# Designing a minibinder against a Cytophagales gamma-glutamylcyclotransferase family protein

A tryptophan sits in a loop of this target, next to a phenylalanine, offering a broad aromatic surface. Nearby lie tyrosines, prolines and a short acidic stretch. The target is a gamma-glutamylcyclotransferase family protein from Cytophagales, possibly just one domain of it, and the binder is a 71-residue helical miniprotein.

Target sequence: MTGQPDPVTYLFVYGTLKSSFPNSFSEQLRNSSAYIGEGTFPGLLYLVSWFPAALYVPGSSRSVHGEIYRMEEPGRLLPILDEYEDIHPDPDLSLYTRKMVPVLAADNRIFNCWTYLYNRSAEGLRPLCSGKFSGPE

Starting binder: QLRQFSKGASKAIRQKFFIILNFMRTQYLKRGGKPTPELEAAYQAAAERIAAADDEDEAVEVLRDFLRANQ

Backbone model:
Amino acid sequence: MTGQPDPVTYLFVYGTLKSSFPNSFSEQLRNSSAYIGEGTFPGLLYLVSWFPAALYVPGSSRSVHGEIYRMEEPGRLLPILDEYEDIHPDPDLSLYTRKMVPVLAADNRIFNCWTYLYNRSAEGLRPLCSGKFSGPE
Amino acid sequence: QLRQFSKGASKAIRQKFFIILNFMRTQYLKRGGKPTPELEAAYQAAAERIAAADDEDEAVEVLRDFLRANQ
């Protein structure tokens, strides 16, 4: 597998891919990425069942909080994470879509990050007003 | 609106429920819970219920039952 190096590519995670949720997918992320720091983007966070679901809302007074990673091999890692997030070729079948959002890091740098955003109506979902997902309950 | 588990799509969603179940077990142990055979049997039974669940509401009930029993 030799080819041109992938461009520098960032991922922002706010749910079960965070370092606080050890699992095979979050471990693959950490083992193949450099941790940049904590960050936020303007948006709203909800629970779908017991899982977080974020909407990107430019201009929101609320923020979604998470972790920023620089992926060493995004062309290899992103398909693995897309499968975990149940991304379908038809976006109408996908609960989440992967989108680029500007993320404000704690040191005030802006990173354009891939992020898995909820792709359904949030009507009736329980809001997480803190913008942070810390697990169930 | 809760979603029915489809066989293809529900694999990813079931994976997320298994991750939360394991997180709950880990948190119980970190708070001084004992790694007894009874805990492991409860964890396995919960995992089997999630694997057999027909919808998300059933899987949510499994997580609630486990959390309640193993605070």

All structures here are modeled, and every effect on binding is a prediction, not a measurement. Each mutant is built on and compared with the best design so far, called the reference.

## Lys16→Tyr and Ile19→Leu

This pair is expected to weaken binding. In the reference's first helix, Lys16 lies against target Phe51 and Tyr84 and forms a salt bridge with Glu85, while Ile19 meets target Thr16, Asn23 and Tyr84. Tyrosine cannot supply that positive charge, but the mutant has no reliable pose to confirm the cause.

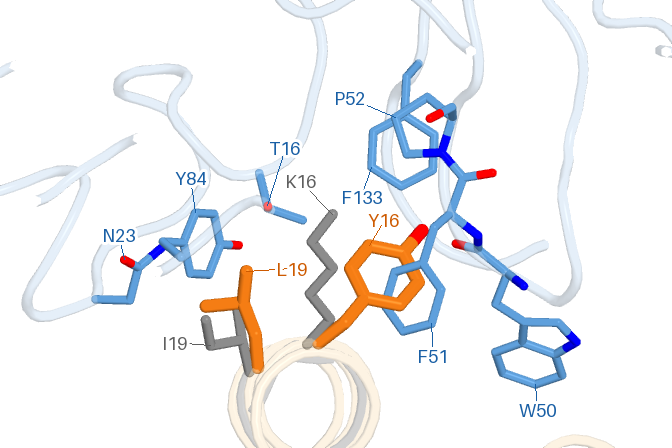
Lys16→Tyr and Ile19→Leu, overlaid on the reference pose near target Thr16, Phe51 and Tyr84, with old side chains gray, new ones orange and target residues blue. These views use one predicted model apiece and draw its polar contacts as dashes; the text follows the consensus of the predictions, so the two can differ.

## Lys16→Asn and Ile20→Trp

The predicted verdict on this mutant is an impaired binder. Asparagine is short and neutral, and tryptophan adds bulk where helix 1's Ile20 fits against target Phe51 and Pro136. Either could hurt, and the pose is too uncertain to say which.

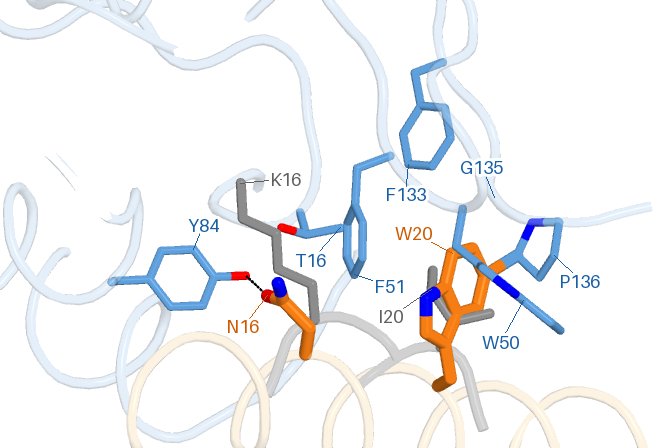
Lys16→Asn and Ile20→Trp near target Phe51, Tyr84 and Pro136.

## Arg3→Trp, Phe17→Asn and Met24→Phe

Placed in the reference, these mutations leave predicted binding about where it was. The binder's opening loop loses Arg3's contact with target Leu95. In helix 1, Asn17 only grazes target Phe51, while Phe24 inherits methionine's contacts with Trp50 and Pro136. A new salt bridge from binder Lys11 to target Glu83 may offset the losses.

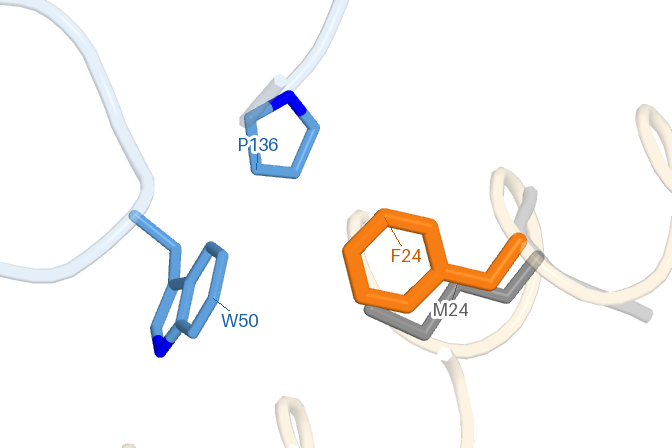
Met24→Phe beside target Trp50 and Pro136.

## Arg3→Leu and Met24→Val

These two are expected to leave binding essentially as is. Leu3 finds no lasting partner, and the shorter Val24 keeps target Pro136 but loses Trp50. Meanwhile, binder Phe5 settles on target Val48, and binder Ser10 hydrogen-bonds to target Asp86.

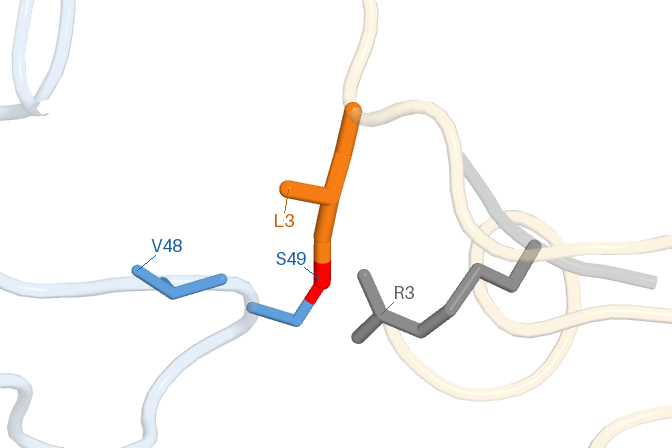
Arg3→Leu near target Val48 and Ser49, with the old binder overlaid on the new pose.

## Ala9→Ile, Lys16→Leu and Met24→Leu

Here the modeled verdict is a weaker binder, with no dependable pose. Ala9, in the opening loop, only brushed target Asp86. Leu16 keeps a greasy chain but cannot pair with target Glu85, making it a plausible, though unisolated, culprit.

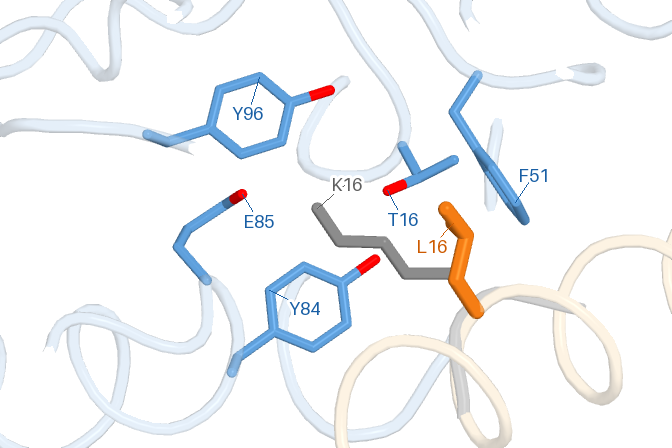
Lys16→Leu, overlaid on the reference pose near target Phe51, Tyr84 and Glu85.

## Phe17→Tyr and Ile20→Val

Together these barely move predicted binding. Both conservative swaps preserve their contacts: Tyr17 with target Phe51, and Val20 with Phe51 and Pro136. In helix 3, binder Leu67 replaces Arg64 against target Trp50, and binder Glu56 loses its hydrogen bond to target Ser49.

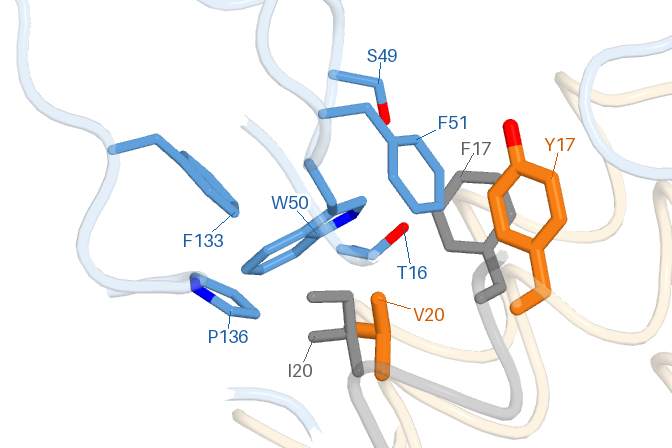
Phe17→Tyr and Ile20→Val near target Trp50, Phe51 and Pro136.

## Ala12→Glu and Glu56→Ser

These mutations are expected to reduce binding. Helix 1's Ala12 rests on target Asp86, so glutamate there may be repelled. Ser56 may also be too short to reach target Ser49. Without a trustworthy pose, both ideas remain guesses.

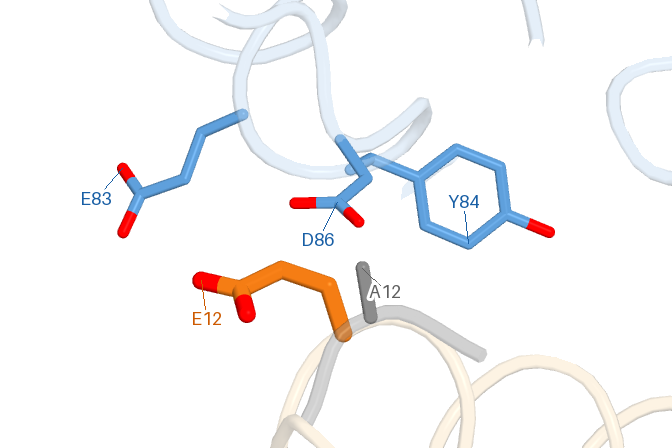
Ala12→Glu near target Glu83, Tyr84 and Asp86.

## Met24→Ile, Leu63→Ala and Leu67→Asn

The computed verdict is a roughly equivalent binder, though its pose is unreliable. Met24 and helix 3's Leu63 both leaned on target Trp50, and Leu67 skimmed it. Trimming that hydrophobic cover looks costly, so the contacts do not explain the tie.

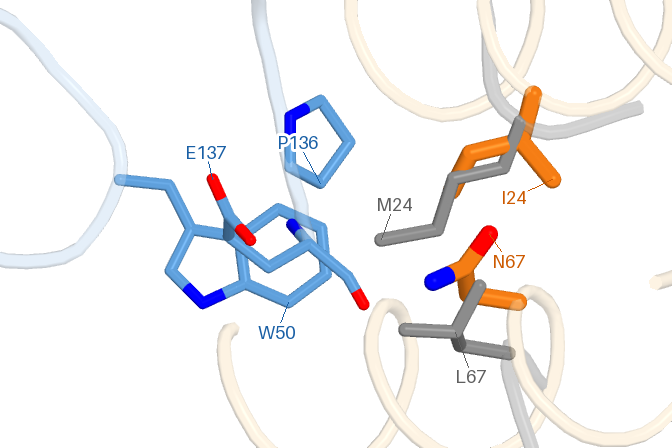
Met24→Ile and Leu67→Asn near target Trp50, Pro136 and Glu137.

## Ala12→Lys, Gln15→Arg and Phe23→Pro

This trio shifts predicted binding unfavorably and leaves the pose uncertain. Positive charges might suit the target's acidic stretch, although Gln15 had no stable partner. Proline, however, removes the ring lying on target Phe21 and Pro136 and may disrupt helix 1.

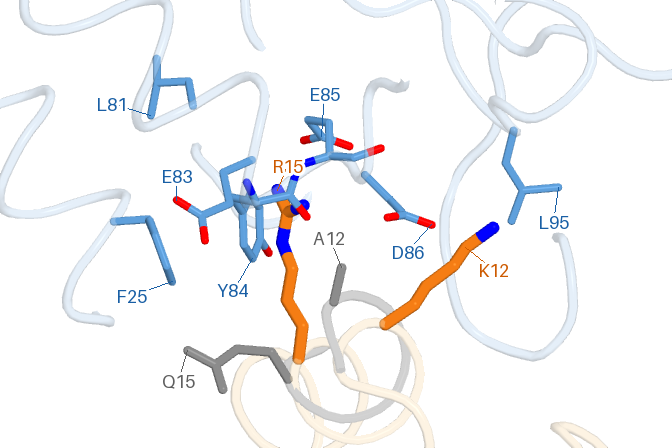
Ala12→Lys and Gln15→Arg, overlaid on the reference pose near target Glu83, Tyr84 and Asp86.

## Val60→Ser

Val60→Ser is expected to improve binding greatly. In helix 3, valine sat against target Ser49 and Trp50. Serine still touches Trp50 and adds a hydrogen bond to it, while binder Phe17 gains contact with the same residue. A small polar side chain may let the binder seat better around the tryptophan. This mutant becomes the reference.

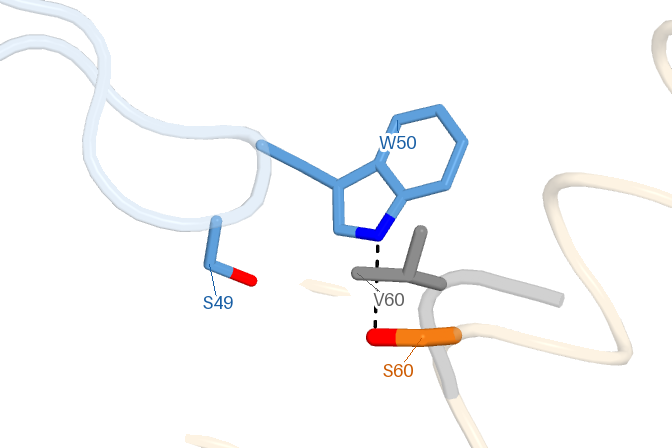
Val60→Ser beside target Ser49 and Trp50.

## Lys16→Ile

The predicted verdict is a severely impaired binder, with no convincing pose. This time the lysine is changed alone, so the loss belongs to this position. Its long chain lay along target Phe51 and Tyr84 while its charged tip paired with Glu85, a double role that short, branched isoleucine cannot fill.

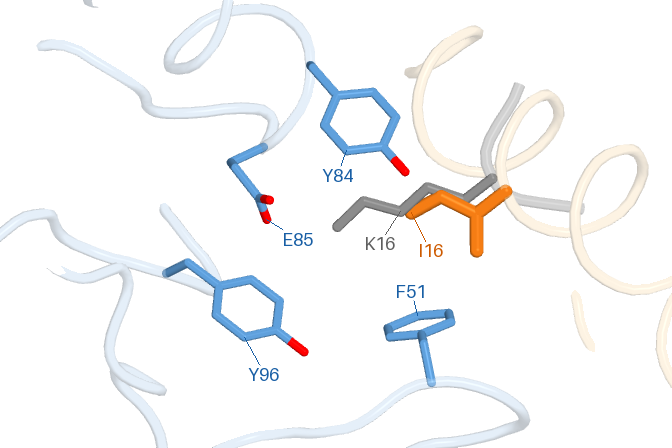
Lys16→Ile near target Phe51, Tyr84 and Glu85.

## Lys16→Tyr and Phe17→Val

In the reference, this pair lowers predicted binding sharply. Tyr16 keeps lysine's packing partners, adds target Tyr96 and even hydrogen-bonds to Glu85, but the salt bridge is gone. Val17 holds target Phe51 and loses Trp50. A neutral hydrogen bond seems a poor substitute for the charge, though valine may share the blame.

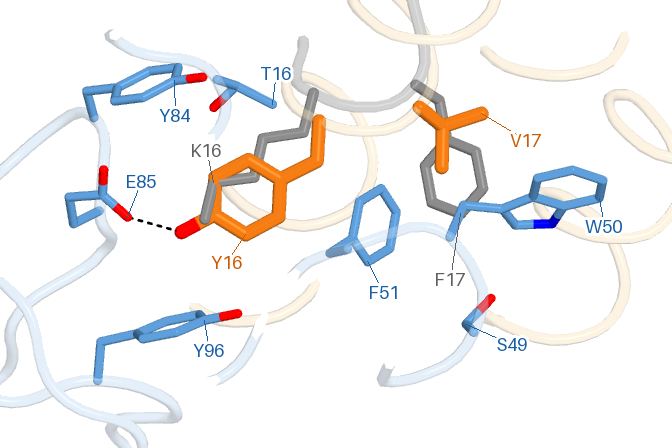
Lys16→Tyr and Phe17→Val near target Trp50, Phe51, Glu85 and Tyr96.

## Arg3→Val and Phe17→Leu

These changes are expected to make little difference to binding. Leu17 spans both target Trp50 and Phe51, suggesting that the position needs no ring. Val3 loses target Leu95, which binder Ile13 picks up. The Ser60 design remains the reference.

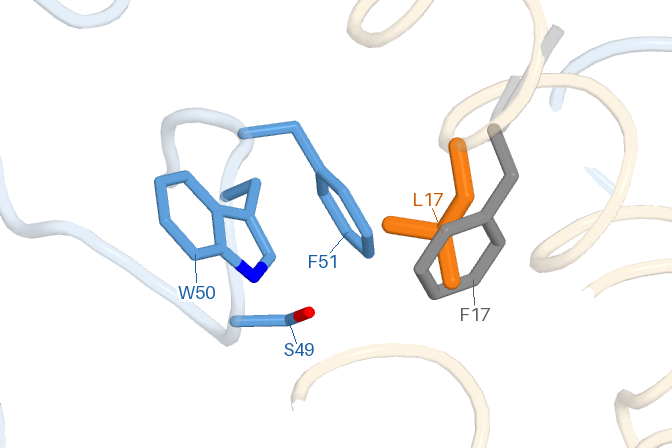
Phe17→Leu beside target Trp50 and Phe51.

## Ile19→Val and Asn22→Leu

The modeled verdict is an improved binder. Val19 retains isoleucine's contacts with target Thr16, Asn23 and Tyr84. A turn along helix 1, Asn22 only skimmed target Pro22, whereas Leu22 rests against Asn23. Binder Lys11 also gains a salt bridge to target Glu83. A wider hydrophobic face may help, though neither mutation is tested alone. Both carry forward.

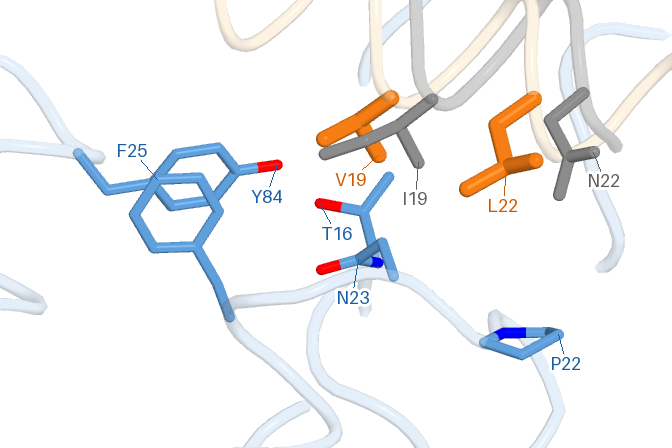
Ile19→Val and Asn22→Leu near target Thr16, Pro22, Asn23 and Tyr84.

## Met24→Ile, Ala47→Leu and Asn70→His

Added to the reference, these shift predicted binding favorably. Position 24 trades target Trp50 for Pro136, while binder Leu67 moves onto Trp50 and Gln15 onto target Tyr84. Leu47 in helix 2 and His70 in the tail make no lasting target contact, so any contribution is probably indirect. All three are kept.

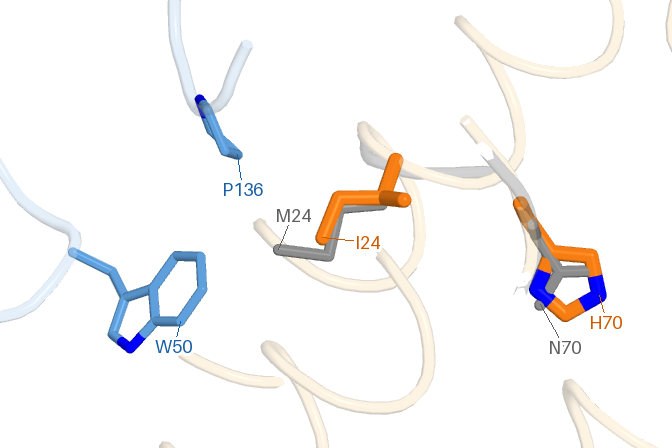
Met24→Ile and Asn70→His, with target Trp50 and Pro136.

## Phe23→Leu, Glu56→Asp and Ser60→His

This set is expected to weaken binding substantially. Leu23 keeps target Phe21 and Pro136 but loses Gly135, and Asp56 gives up a faint contact with target Ser49. His60 still hydrogen-bonds to target Trp50, yet binder Phe17 loses Trp50 and Ile20 loses Pro136. Histidine's bulk or the missing phenyl ring may unseat helix 1.

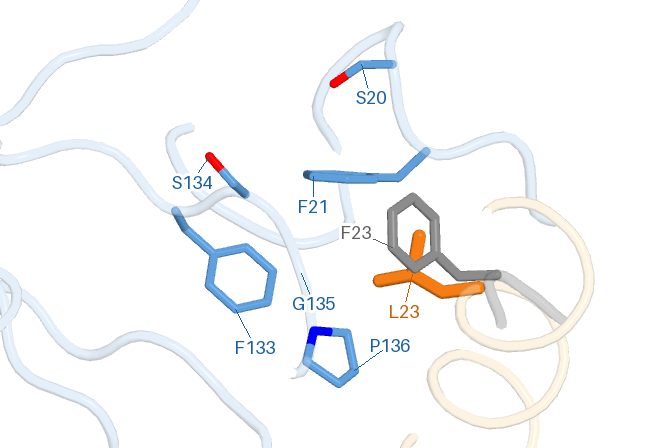
Phe23→Leu near target Phe21, Gly135 and Pro136.

## Ala9→Ile, Glu56→Val and Arg64→Val

The computed verdict is a better binder. Val64 takes over arginine's contact with target Trp50, Val56 still only brushes Ser49, and Ile9 has no steady partner. The new contacts appear in the opening loop, where binder Gln4 meets target Val48 and hydrogen-bonds to Tyr118, perhaps because the loop has shifted. No mutation can be credited alone, and all three are kept.

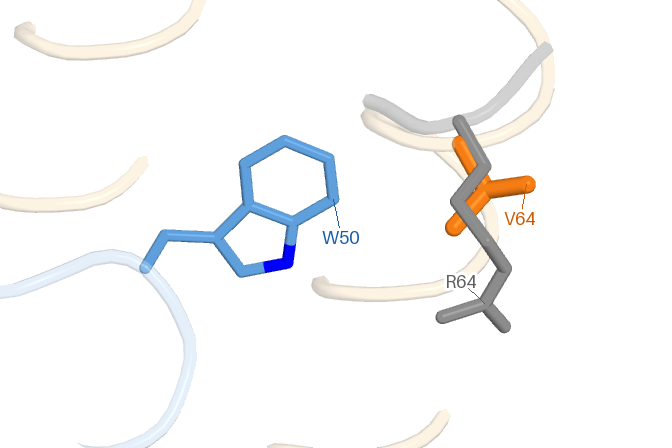
Arg64→Val beside target Trp50.

## The final design

The best design overall combines Ala9→Ile, Ile19→Val, Asn22→Leu, Met24→Ile, Ala47→Leu, Glu56→Val, Val60→Ser, Arg64→Val and Asn70→His. It is predicted to bind far better than the start, and its interface is modeled with confidence.

Final binder: QLRQFSKGISKAIRQKFFVILLFIRTQYLKRGGKPTPELEAAYQAALERIAAADDVDEASEVLVDFLRAHQ

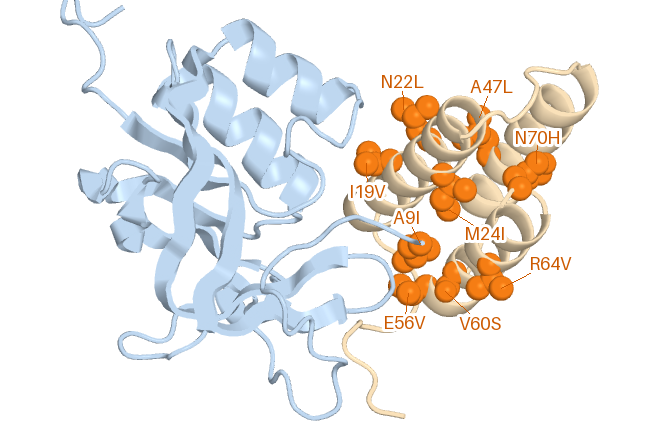
The final complex, with the target pale blue, the binder pale orange and side chains that differ from the start as orange spheres.

## What this target wants

The predictions favor lysine at binder position 16, lying across target Phe51 and Tyr84 and paired with Glu85. Every mutant that replaces it fares worse. They also favor surrounding target Trp50, with a small hydrogen-bonding serine at binder position 60 and hydrophobic side chains at 17, 20, 63, 64 and 67, although the need for Leu63 and Leu67 is unproven.

Along helix 1, the favored design puts Val19 and Leu22 against target Asn23, Phe23 against target Phe21, Gly135 and Pro136, and Ile24 against Pro136. Its opening loop adds Gln4 on target Tyr118 and Phe5 on target Val48 and Phe51. Binder positions 3, 17 and 24 appear fairly tolerant.

Above all, the predictions argue against a neutral residue at binder position 16. With less certainty, since these changes come only in combination, they disfavor charge at 12, tryptophan at 20, loss of the ring at 23 and histidine at 60.